# Nanobody mutants against an Erysipelothrix ASCH domain-containing protein

This site on the ASCH domain-containing protein from Erysipelothrix poses a mixed chemical problem. A binder must cover hydrophobic side chains on a helix and a strand while accommodating acidic groups and the polar backbone of nearby loops. All structures and binding effects here come from computation, not measurement.

Target sequence: MKQTIDAFWDNFLKETKLENVQLHDAWAFGDSASLADDLASLTVKGIKTATASAYIEYVLDHEALPQVSDHALDIILDGQGQPVAVIRVTKVYVVPFLDVTPEHAYKEGEADRSLDSWRKIHHQYWQRTFEARGLAIEIDQIDVVCEEFEVVWHPQET

Starting nanobody, the first lead: QVQLVESGGGLVQAGGSLRLSCAASGLTFDFITIAWFRRAPGKEREFVAAIDLNRDSTYYADSVKGRFTISRDHAKNTVSLQMNSLRPEDTAVYYCAAYVVTGPDSGITLVSKNYWGQGTRVTVSA

Numbering is sequential along each chain and follows no antibody scheme.

## Tyr59Trp

In the Tyr59Trp mutant, the predicted interaction with the target is weakened. In CDR2, Tyr59 lies against target Ile56, Ile137 and Ile142 and hydrogen-bonds to target Asp143. Tryptophan is larger and lacks the hydroxyl, so it may fit poorly, but the mutant cannot be placed reliably.

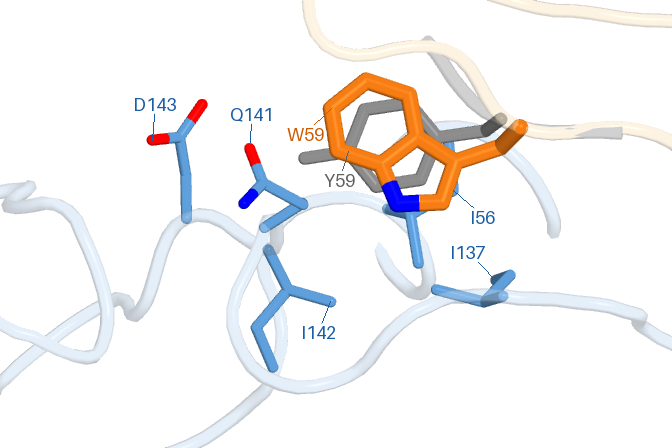
Tyr59Trp, with the old side chain gray, the new one orange, and target residues including Ile56, Ile137 and Asp143 blue. Only one of the repeated predictions is pictured each time, with dashes for its possible hydrogen bonds; the description keeps to bonds found in a majority of the models.

## Arg55Leu/Ser106Lys

This mutant is a weaker predicted binder than the current lead. Arg55 in CDR2 forms a salt bridge with target Asp143, while Ser106 in CDR3 grazes target Lys91. The new binding mode is uncertain; losing the bridge or bringing two lysines together could each be costly.

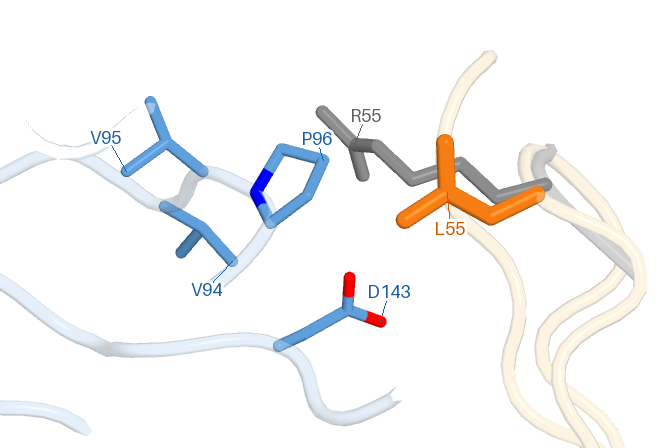
Arg55Leu, overlaid on the earlier pose, near target Pro96 and Asp143.

## Arg55Phe/Tyr59Lys

These mutations are predicted to make the nanobody bind worse. Phenylalanine cannot keep the salt bridge to target Asp143, and lysine probably suits the target's isoleucines less than a ring does. No dependable complex emerges to separate the effects.

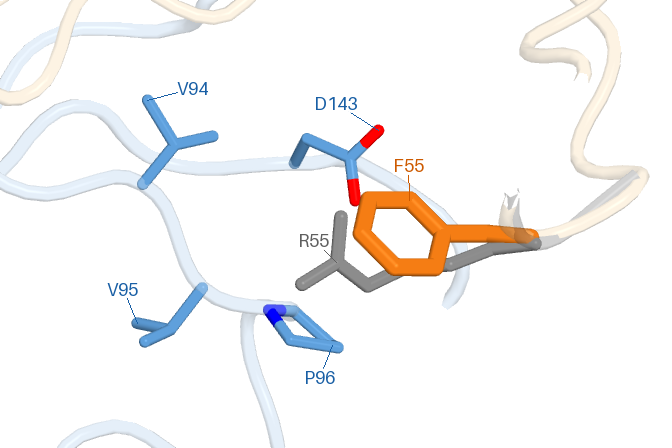
Arg55Phe, overlaid on the earlier pose, near target Pro96 and Asp143.

## Pro104Leu/Asn114Met

With this pair in place, the nanobody is predicted to underperform the current lead, still the starting design. In CDR3, Pro104 has no stable target contact and Asn114 only brushes target His62. These sparse contacts do not explain the loss, and the mutant's placement is unresolved.

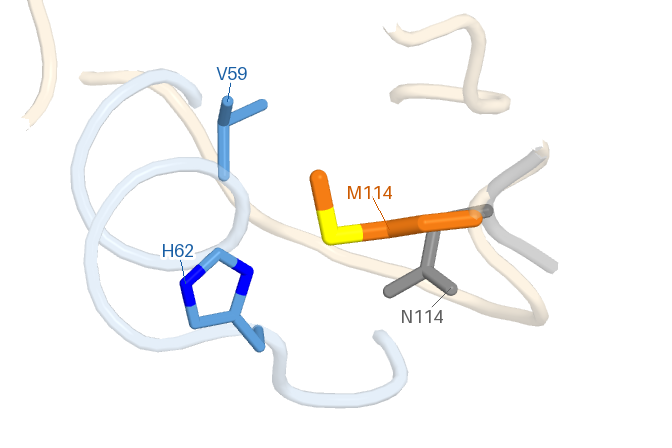
Asn114Met, overlaid on the earlier pose, near target Val59 and His62.

## Phe29Gly/Ser57Thr

With these mutations, recognition is expected to improve greatly, and the mutant becomes the current lead. Position 29 in CDR1 makes no lasting contact before or after. In CDR2, Ser57's hydrogen bond to the backbone of target Gln141 gives way to threonine packing against that residue. Binder Gly107 also gains a backbone hydrogen bond with target Val92. The loops may settle differently, but neither mutation can be credited alone.

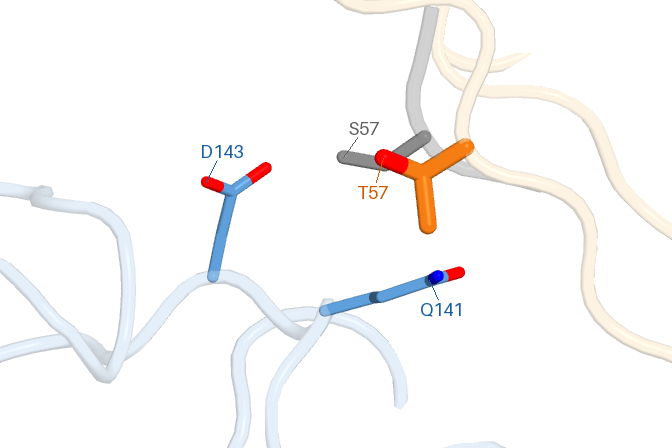
Ser57Thr beside target Gln141 and Asp143.

## Tyr99Trp

In the Tyr99Trp mutant, the modelled interaction is weakened. Tyr99 in CDR3 nestles among target Tyr55, Tyr58, Val59 and Leu65 and hydrogen-bonds to the backbone of target Glu63. Tryptophan reaches only target Val59 and His62, suggesting that the larger ring cannot occupy the same niche.

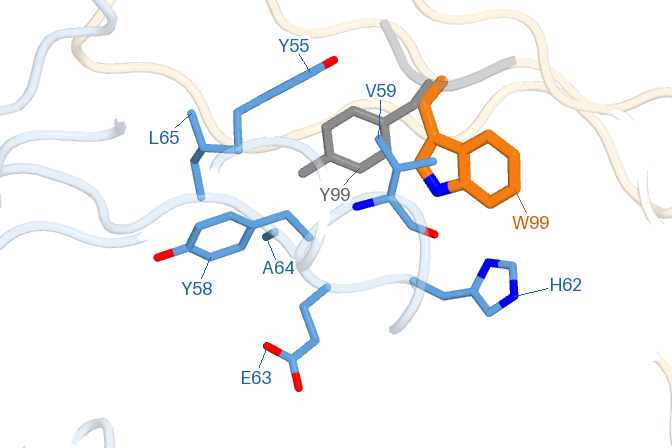
Tyr99Trp among target Tyr55, Tyr58, Val59, His62 and Glu63.

## Arg55Met/Tyr99Phe

This mutant is a far weaker predicted binder than the current lead. Met55 loses arginine's contacts with target Pro96, Gln141 and Asp143. Phe99, lacking the hydroxyl, loses the bond to target Glu63 and rests against target Val59 and His62. Both losses plausibly matter, and a new bond from binder Thr57 to the backbone of target Gln141 does not compensate.

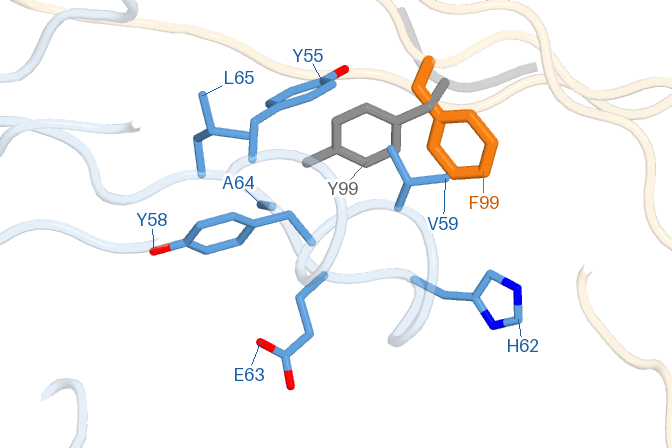
Tyr99Phe among target Tyr55, Val59, His62 and Glu63.

## Leu110Asn/Asn114Gln

These CDR3 mutations leave predicted binding about the same and are not kept. Leu110 contacts target Val92 and bonds through its backbone to target Gln67; Asn110 instead bonds to the backbone of target Pro66. Gln114 adds a hydrogen bond to target His62. Binder Ser112 gains packing while Gly107 loses its bond, so gains and losses may cancel.

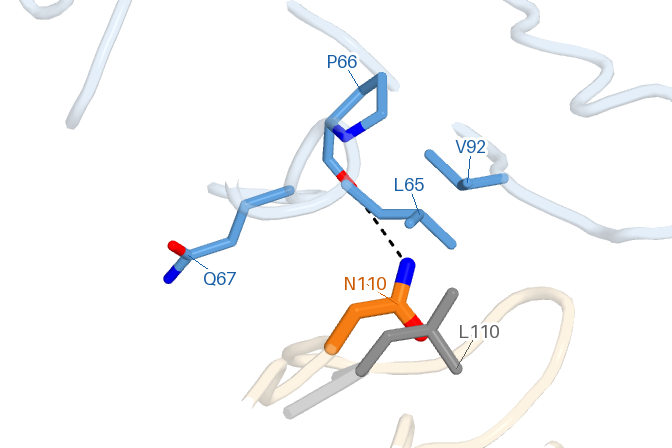
Leu110Asn near target Pro66, Gln67 and Val92.

## Pro104Leu

With Pro104Leu in place, the nanobody outperforms the current lead in predicted binding and replaces it. Leucine reaches target Val94, a hydrophobic partner that proline does not engage. Binder Leu110 and Ser112 gain packing with target Leu65 and Ala64, respectively, although Gly107 loses its bond to target Val92. Removing proline's backbone constraint may also help CDR3 settle.

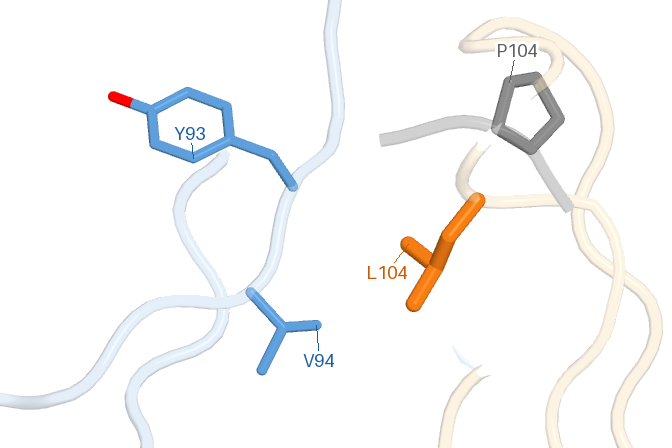
Pro104Leu beside target Tyr93 and Val94.

## Leu104Asn

With Leu104Asn, recognition is expected to continue essentially unaltered, so leucine stays. Asparagine exchanges packing against target Val94 for a hydrogen bond to its backbone, with a few contacts shifting elsewhere. Engaging that residue, or simply replacing proline, may therefore matter more than hydrophobicity.

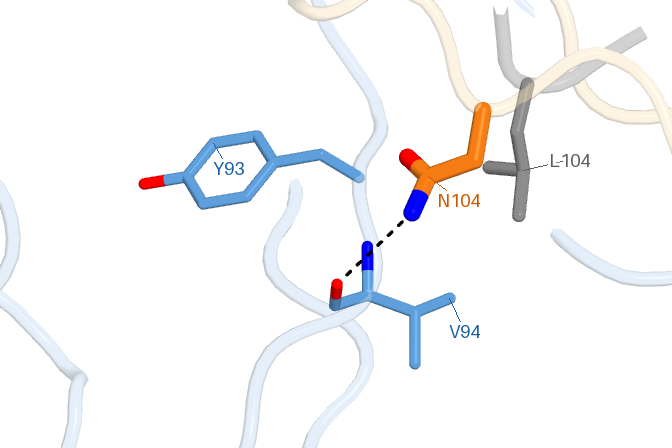
Leu104Asn beside target Tyr93 and Val94.

## Phe31Val/Val101Phe

In this mutant, the computed interaction is greatly weakened. Phe31 in CDR1 spans target Tyr55, Val94 and Asp143, whereas valine reaches only the first. In CDR3, Phe101 keeps target Leu65 and adds target Tyr55, but binder Tyr99 loses its packing with target Tyr55 and Tyr58 and its bond to target Glu63. The added ring may displace Tyr99, compounding the lost CDR1 coverage.

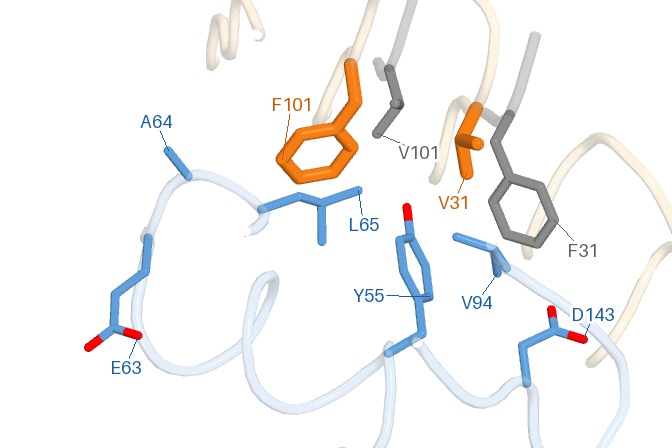
Val101Phe and Phe31Val near target Tyr55, Leu65, Val94 and Asp143.

## Phe31Tyr/Ile108Gly

This mutant is about equal to the current lead in predicted binding and is set aside. Tyr31 keeps a ring against target Tyr55 and Val94 and hydrogen-bonds to target Asp143, perhaps only repaying the cost of shedding water. Position 108 in CDR3 shows no persistent contact on either side of this comparison.

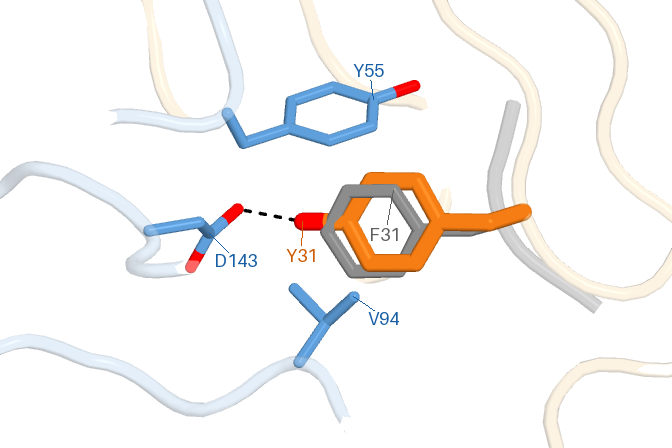
Phe31Tyr among target Tyr55, Val94 and Asp143.

## Thr109Gly/Asn114Met

These CDR3 mutations are predicted to make the nanobody bind better, and both are carried forward. Position 109 skims target Gln67 before and after. Asn114 lies against target His62, while methionine only grazes it and target Val59. The contacts do not explain the gain.

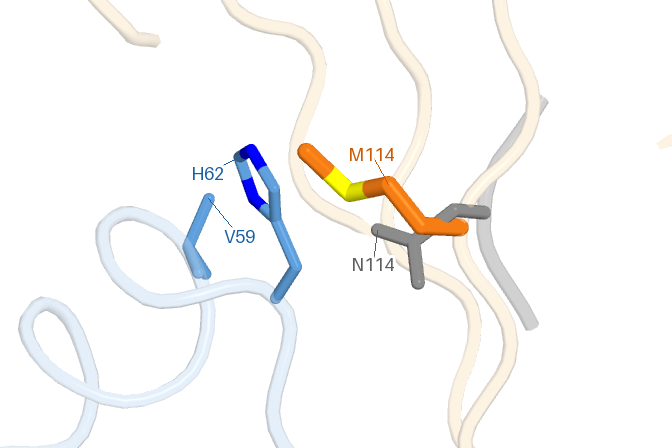
Asn114Met beside target Val59 and His62.

## Thr33Ile/Ile108Asp

With this pair in place, the nanobody is predicted to underperform the current lead. In CDR1, Ile33 preserves packing with target Tyr55 and Val59 but loses threonine's hydrogen bond to that tyrosine. Binder Ile108 touches target Val68 in this lead, and aspartate gives up that hydrophobic contact. Either loss could be responsible.

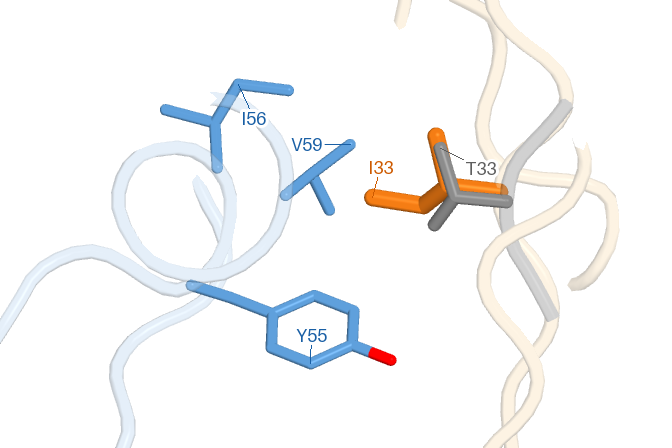
Thr33Ile near target Tyr55, Ile56 and Val59.

## Phe31Met/Tyr99Arg

With these mutations, recognition is expected to deteriorate sharply. Met31 retains target Tyr55 and Val94 but loses target Asp143. Arg99 bonds to the backbones of target Tyr58 and Glu63, yet its packing shrinks to target Val59. Polar bonds seem a poor substitute for the ring, although Met31 may share the blame.

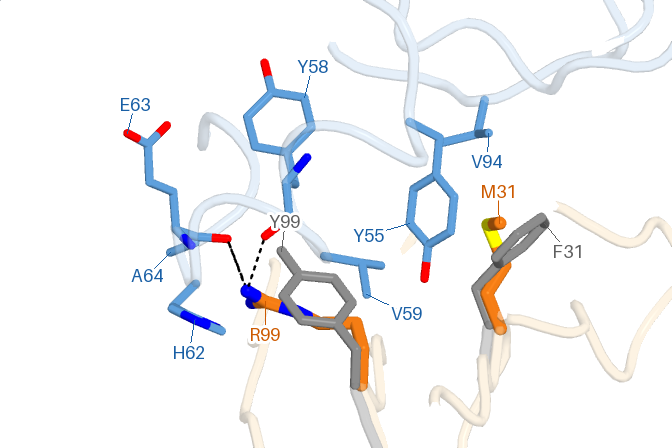
Tyr99Arg and Phe31Met near target Tyr55, Tyr58, Val59, Glu63 and Val94.

## Phe29Gly/Ser57Thr/Pro104Leu/Thr109Gly/Asn114Met

This combination ranks best overall, with a confidently modelled interface and far better predicted binding than the start. It includes Pro104Leu/Asn114Met, a pair that fares worse in the starting design, so the effect of a mutation appears to depend on its background.

Final sequence: QVQLVESGGGLVQAGGSLRLSCAASGLTGDFITIAWFRRAPGKEREFVAAIDLNRDTTYYADSVKGRFTISRDHAKNTVSLQMNSLRPEDTAVYYCAAYVVTGLDSGIGLVSKMYWGQGTRVTVSA

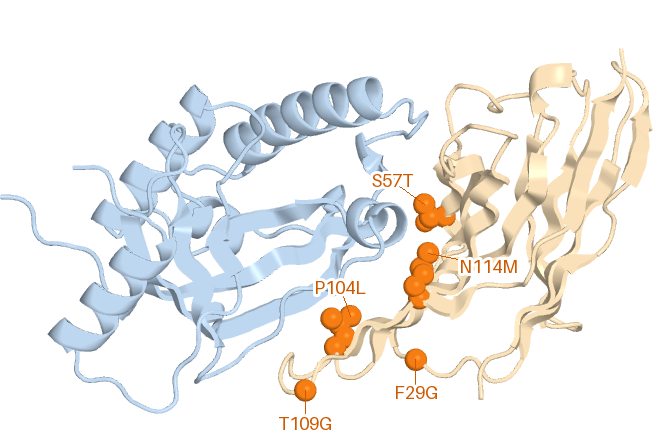
The final complex, with the target pale blue, the binder pale orange, and side chains that differ from the start as orange spheres.

## What this target wants

At the target helix, the predictions favor tyrosine at binder position 99, combining ring packing with a bond to the target's backbone. Around it they favor phenylalanine or tyrosine at 31, threonine's hydroxyl at 33 and a compact valine at 101, although these preferences rest on paired mutations. In CDR2, they favor Tyr59 against the target's isoleucines and a positive Arg55 opposite target Asp143.

In CDR3, leucine or asparagine at 104 engages target Val94, and the pairs Phe29Gly/Ser57Thr and Thr109Gly/Asn114Met add predicted gains across the loops. The unvaried framework also contributes: Phe37, Phe47 and Trp116 together cover target Leu60, His62 and Leu135, while binder Tyr60 and Asp62 pair with the backbone of target Ala136 and Gly134.

The predictions disfavor tryptophan at binder positions 59 and 99, along with combinations that replace either tyrosine, remove Arg55's charge, or shrink residue 31 while enlarging 101. Extra hydrogen bonds alone do not reliably improve predicted binding.